Designing a nanobody against the headpiece domain of actin-binding LIM protein 1

The surface that the nanobody covered on the headpiece (HP) domain of human actin-binding LIM protein 1 was formed by several short helices and their adjoining loops. It brought together hydrophobic, acidic and basic side chains from the beginning, middle and end of the domain. All structures and binding outcomes described here were predicted by computation, and none came from an assay.

Target sequence: MLEPKIFPYEMLMVTNRGRNKILREVDRTRLERHLAPEVFREIFGMSIQEFDRLPLWRRNDMKKKAKLF

Starting nanobody: QVQLVESGGGLVQAGGSLRLSCAASGRTSNIIMMGWFRRAPGKEREFVATIYLRAGSAFYTDSVKGRFTISRDHAKNTVSLQMNSLRPEDTAVYYCAALTISRSGIDIDANIYWGQGTRVTVSA

The two are predicted to dock like this:
């Protein structure tokens, strides 16, 4: 079973990305899953479990605003 | 806005040490992470190290683990990178970065700020 490799937020931001290597190691549809849990909480203000209970439109809107969509 | 000023770069022999510093000014209360990236001639900017300012957790790229240490001085809004056992392949311009987050309900405003860079040259 493979777990997502953790990257610093600065490497995952769509406004800062441009590298083929990062794209190959990263699921581009789930950028937020590559965050360490404490980073996730700092960015989104909630745990990933709490985030997953939000409706999809809200999750996508929050990811877009965090430059992870 | 946030302004970042790096210092501490220079010329050093392989095996030597340098300590880089980065001071943040401006609207620093929203900074959640600070870190270092580097760009070697003809190469693209790569991640080196980052630190969460609240939790103090640090992350490093594999090639610098065990040799570089990132640390923060809370009182000075300053981040430092202690670079030990330097190698010629560490030669690069090192850039300080700061990440700010503002939240208002579901609105998130995330921005990254860069310093001007400080040159590190490691001679054989």

Residues were numbered sequentially along each chain, not by an antibody scheme. Initially, the nanobody's framework lay against target P8, E10 and M11, while CDR1 and CDR2 met the helix carrying E38 and E42. CDR3 stretched from target Y9 to K65 and A66. Each step mutated the working design, the best sequence found up to that point.

The first step combined I32->A in CDR1, R54->I in CDR2 and I108->L in CDR3, and predicted affinity decreased. Binder I32 had packed against target E42, R54 had formed a salt bridge with it, and I108 had rested among target F44, M62, K65 and A66. The mutant could not be placed reliably, so the cause remained open, and the starting design was retained.

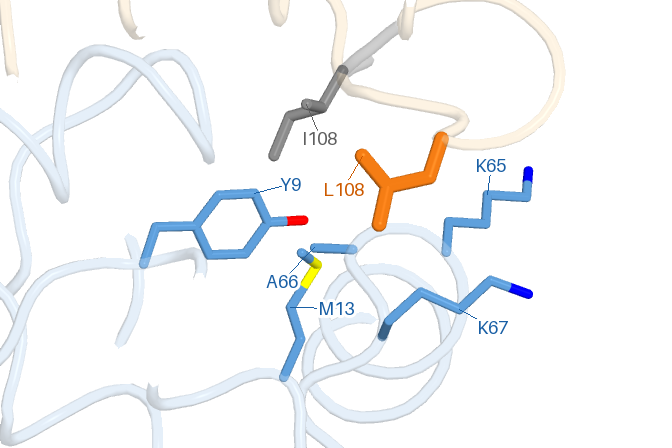
I108->L near target Y9, M13 and K65 to K67 (blue), with the old side chain gray, the new one orange and the old binder laid onto the new pose. These views use one predicted model apiece and draw its polar contacts as dashes; the discussion ignores those that don't recur across predictions.

Y52->F in CDR2, with R103->S and A110->Y in CDR3, was also computed to be unfavorable and was discarded. Originally, binder Y52 touched target V39, R103 hydrogen-bonded to the backbone of target E42, and A110 sat against target Y9 and A66. A lost hydrogen bond or an oversized tyrosine might have contributed, but no dependable pose emerged to support either idea.

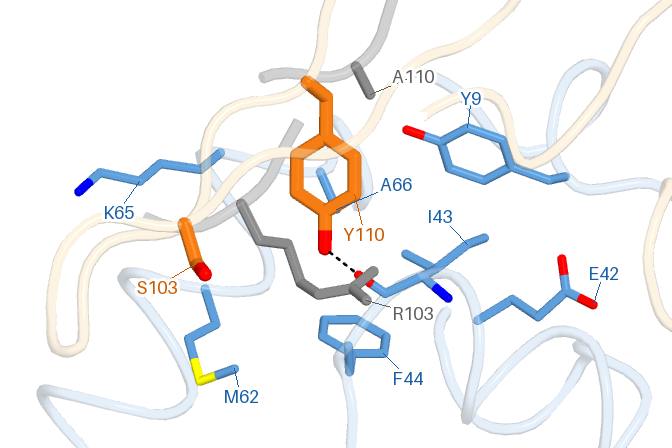
A110->Y and R103->S, with target Y9, E42, I43 and A66 among the residues drawn.

S57->T in CDR2 left predicted affinity essentially unchanged and was not adopted. Threonine preserved the hydroxyl and its hydrogen bond to target E38 and added packing there, although contacts with target V39, I43 and G45 were lost elsewhere.

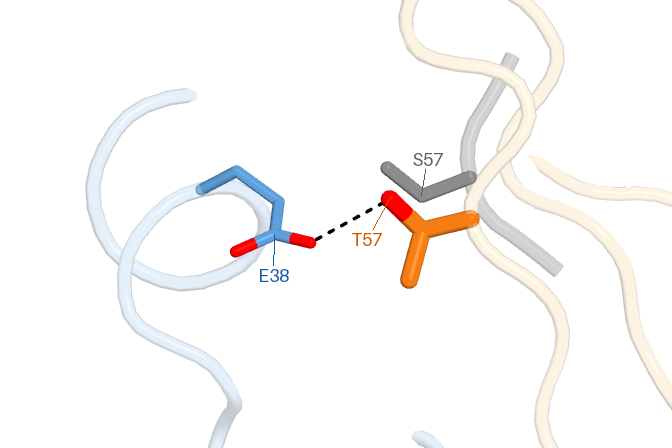
S57->T beside target E38.

With A110->I in CDR3, predicted affinity increased. Isoleucine kept alanine's contacts with target Y9 and A66 and also reached I43, suggesting that it filled hydrophobic space that a methyl group had left empty. Binder I108 lost contact with target M62, but the mutant became the working design.

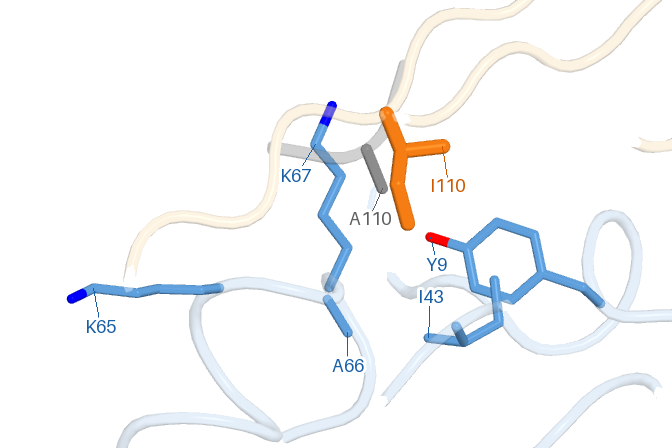
A110->I among target Y9, I43 and K65 to K67.

I101->Y, also in CDR3, decreased predicted affinity and was dropped. Isoleucine had packed against target I43. The aromatic ring may have been too bulky for that space, though the mutant's placement was too uncertain to tell.

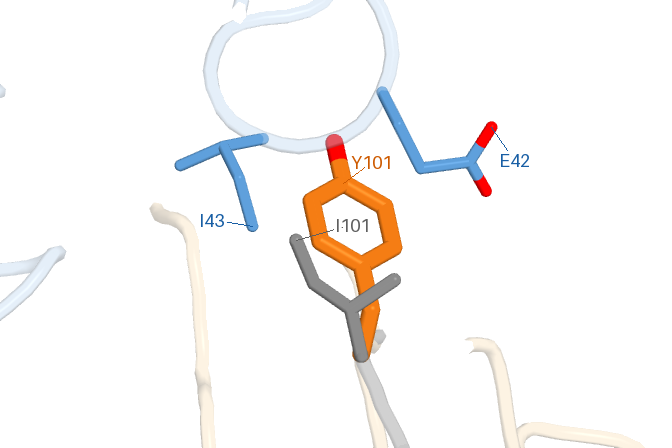
I101->Y beside target E42 and I43.

Combining S57->I in CDR2 with I106->P and I110->V in CDR3 was computed to be neutral, and the working design stood. Binder I57 replaced the hydrogen bond to target E38 with packing, and proline, like isoleucine before it, only grazed target R58 and K65. The shorter V110 retained target Y9 but lost I43 and A66.

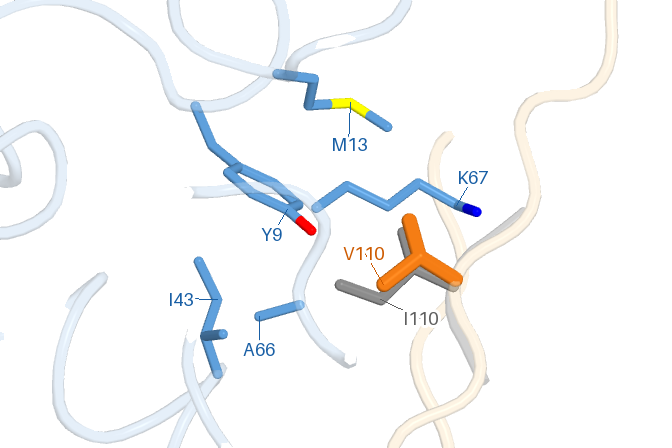
I110->V among target Y9, M13, I43, A66 and K67.

Made alone, I108->L slightly decreased predicted affinity and was set aside. Leucine kept the contact with target K65 and added A66. Nearby, however, binder D107 lost its salt bridge to target K65, and R103 its hydrogen bond to the target E42 backbone. The altered branching may have unsettled these polar contacts of CDR3.

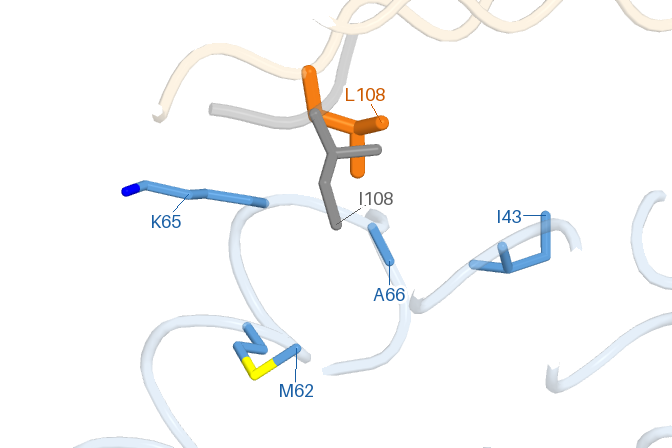
I108->L among target I43, M62, K65 and A66.

The CDR1 mutation M33->L was computed to be unfavorable and was not kept. Methionine had packed against target E10, which leucine scarcely reached, and framework F37 lost its own contact with that glutamate. The position appeared to need more reach than leucine offered.

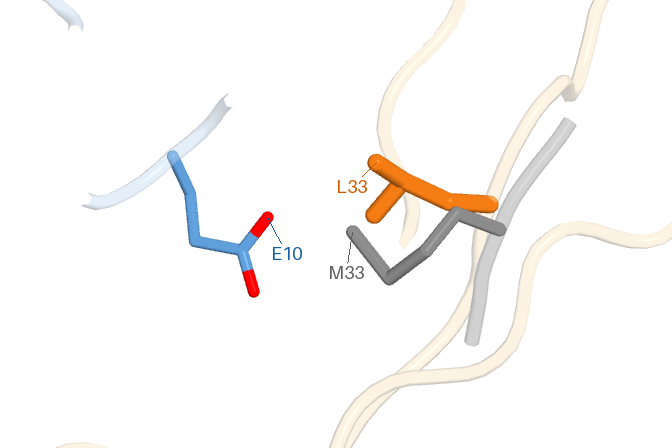
M33->L beside target E10.

Predicted affinity held steady with I106->V in CDR3, so isoleucine remained. It had only brushed target R58, D61 and K65, whereas valine packed against M62. This indifference suggested that hydrophobic contact at this position counted for little.

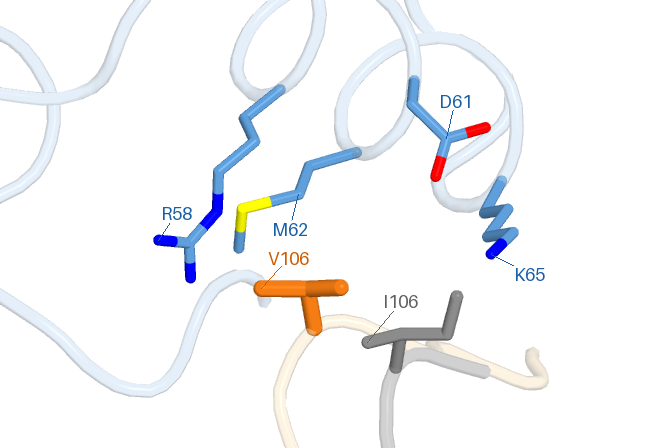
I106->V among target R58, D61, M62 and K65.

I110->N brought a decrease in predicted affinity and was rejected. Asparagine hydrogen-bonded to target Y9, K67 and the backbone of A66, but gave up isoleucine's packing against Y9, I43 and A66. An amide must shed water to enter an interface, and the new bonds probably did not repay both that cost and the lost packing.

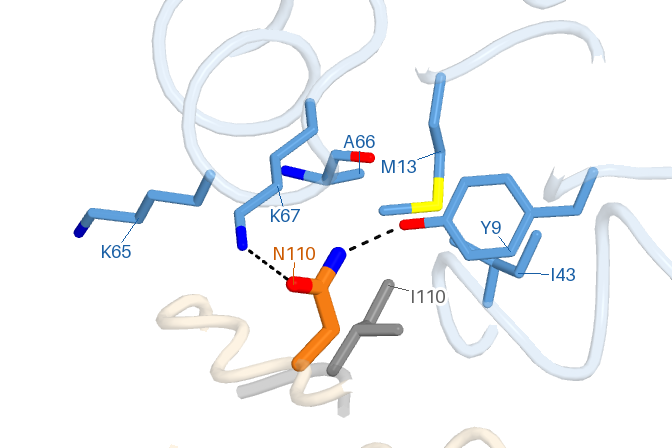
I110->N among target Y9, M13, I43 and K65 to K67.

On its own, I110->V made no appreciable difference to predicted affinity, and I110 stayed. Valine again held target Y9 while losing I43 and A66. In this sequence, a smaller branched hydrophobic residue seemed sufficient.

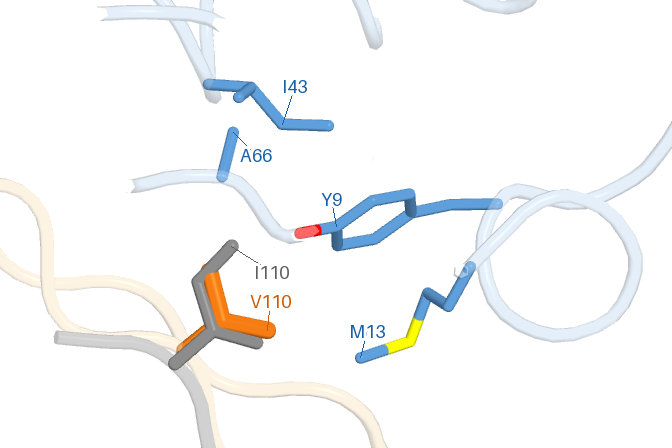
I110->V among target Y9, M13, I43 and A66.

The CDR3 mutations L99->V, I101->V and I112->Q were together computed to be favorable, and all entered the working design. Binder V99 still packed against target Y9, while V101 only skimmed target E42 and I43. Q112 kept contact with target M13 but left E10. Elsewhere, binder M33, T50 and F59 gained packing against target Y9, E10 and P8, respectively. The smaller valines may have let the nanobody settle against this patch, but no single mutation could be credited.

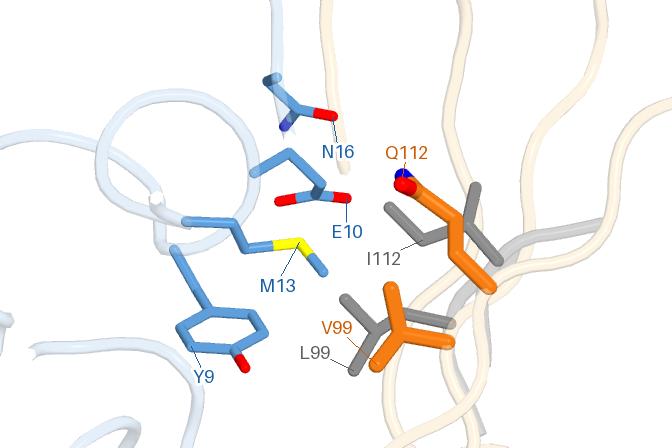
I112->Q and L99->V near target Y9, E10, M13 and N16.

When I110->V was repeated in this new background, predicted affinity decreased sharply. Isoleucine had contacted target Y9, A66 and K67, whereas valine made no stable contact. The nanobody shifted, separating binder M33 from target E10 and V99 from target Y9, and breaking the salt bridge from R54 to target E42. The remodelled CDR3 apparently depended more on the full length of I110, which was retained.

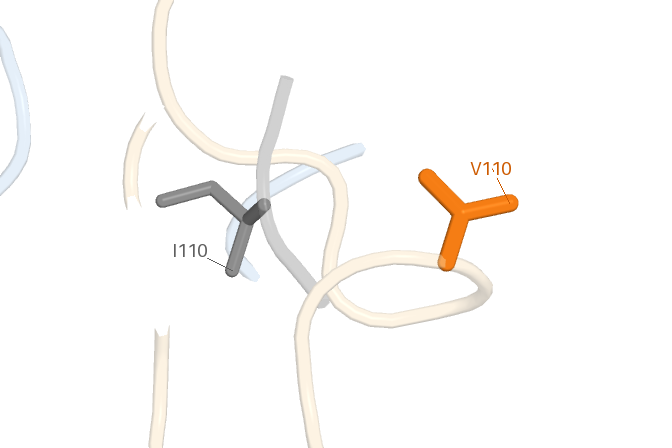
I110->V, with the old binder laid onto the new pose.

M33->W in CDR1 had little effect on predicted affinity and was not carried forward. Tryptophan kept methionine's contacts with target Y9 and E10 and extended to V39 and I43. Binder Y52, however, lost its packing against target V39 and its hydrogen bond to the Y9 backbone, so gains and losses may have cancelled.

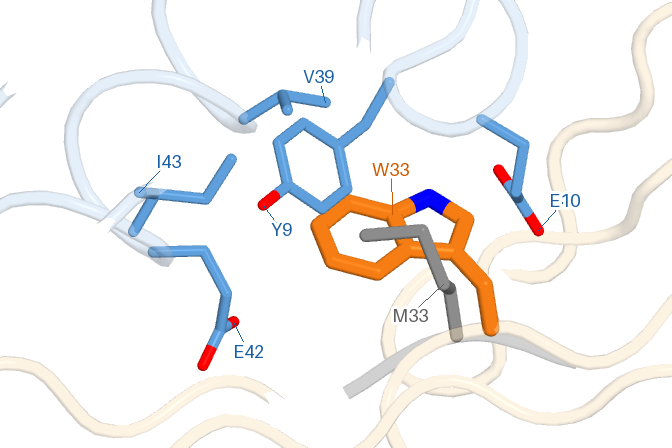
M33->W among target Y9, E10, V39, E42 and I43.

V101->E, I108->M and I110->E in CDR3 jointly decreased predicted affinity and were discarded. Neither glutamate found a lasting partner, whereas V101 had lain near target I43 and I110 against target Y9, A66 and K67. The nanobody moved, and residue 108 exchanged target F44 and M62 for M13 and K67. Charge was probably ill suited to this largely hydrophobic surface, though the effects could not be separated.

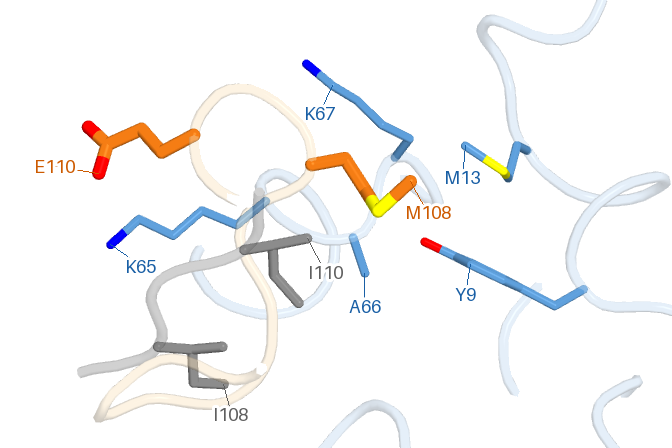
I108->M and I110->E near target Y9, M13 and K65 to K67, with the old binder laid onto the new pose.

A slight increase in predicted affinity followed I106->K in CDR3, which joined the working design. Lysine packed against target R58, as isoleucine had in this background, but also brought two positive charges close together. The contacts did not explain the gain.

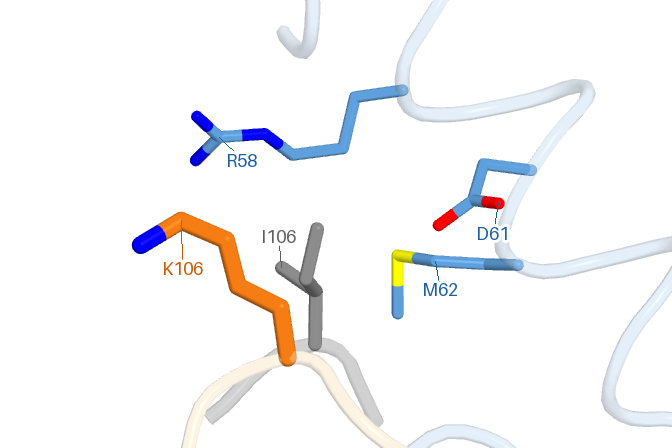
I106->K near target R58, D61 and M62.

R54->I in CDR2 was computed to be about neutral, and arginine stayed. By then it packed against target E42 without a salt bridge, and isoleucine did the same, suggesting that the charge was dispensable in this design.

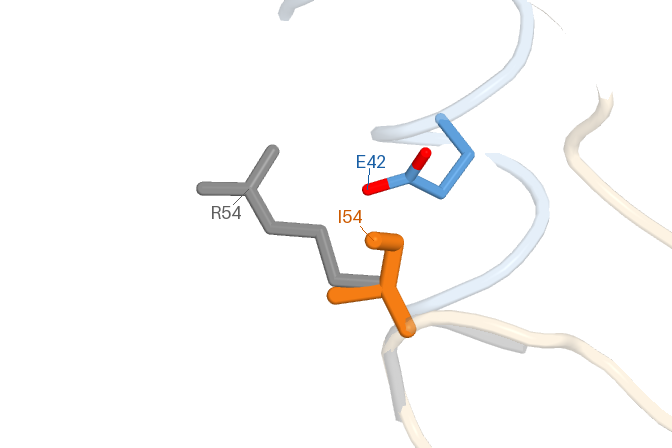
R54->I beside target E42.

The best design overall carried L99->V, I101->V, I106->K, A110->I and I112->Q, all in CDR3. It was computed to be far more favorable than the starting nanobody, and its interface was predicted with moderate confidence.

Final nanobody: QVQLVESGGGLVQAGGSLRLSCAASGRTSNIIMMGWFRRAPGKEREFVATIYLRAGSAFYTDSVKGRFTISRDHAKNTVSLQMNSLRPEDTAVYYCAAVTVSRSGKDIDINQYWGQGTRVTVSA

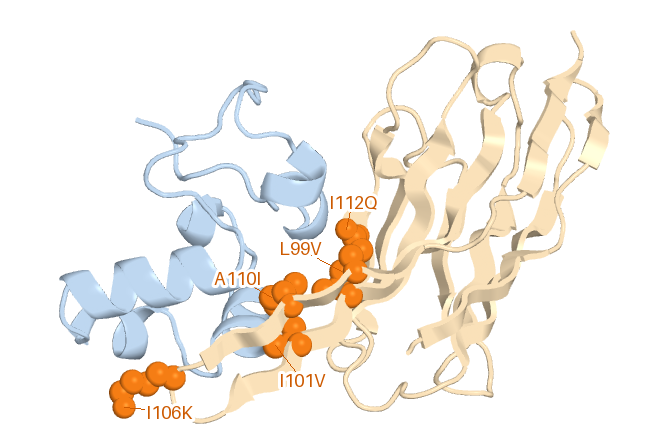
The final complex, with the target pale blue, the binder pale orange and side chains that differ from the start as orange spheres.

Overall, the predictions favored a binder that covered target Y9 and A66 with hydrophobic side chains of the appropriate size. Isoleucine at binder position 110 was the clearest preference: alanine and asparagine did less well, and valine sufficed only before other CDR3 residues changed. V99, V101 and Q112 were favored as a set, with Q112 ultimately hydrogen-bonding to target N16. Position 108, against target F44 and M62 in the final model, slightly favored isoleucine over leucine. Position 33 suited a side chain long enough to reach target E10, such as methionine or tryptophan.

Around this core, the modelled interface used binder aromatics F37, F47, Y52 and F59 over the target's N-terminal segment. It also held polar links from binder T50, R103 and D107 to target E10, the E42 backbone and K65, respectively, although none of these surrounding residues was mutated alone. Binder positions 54, 57 and 106 were more permissive, with a small preference for lysine at 106. The predictions argued against shortening I110 in the final loop, trading its packing for hydrogen bonds or placing tyrosine at 101, and less conclusively against glutamates at 101 and 110.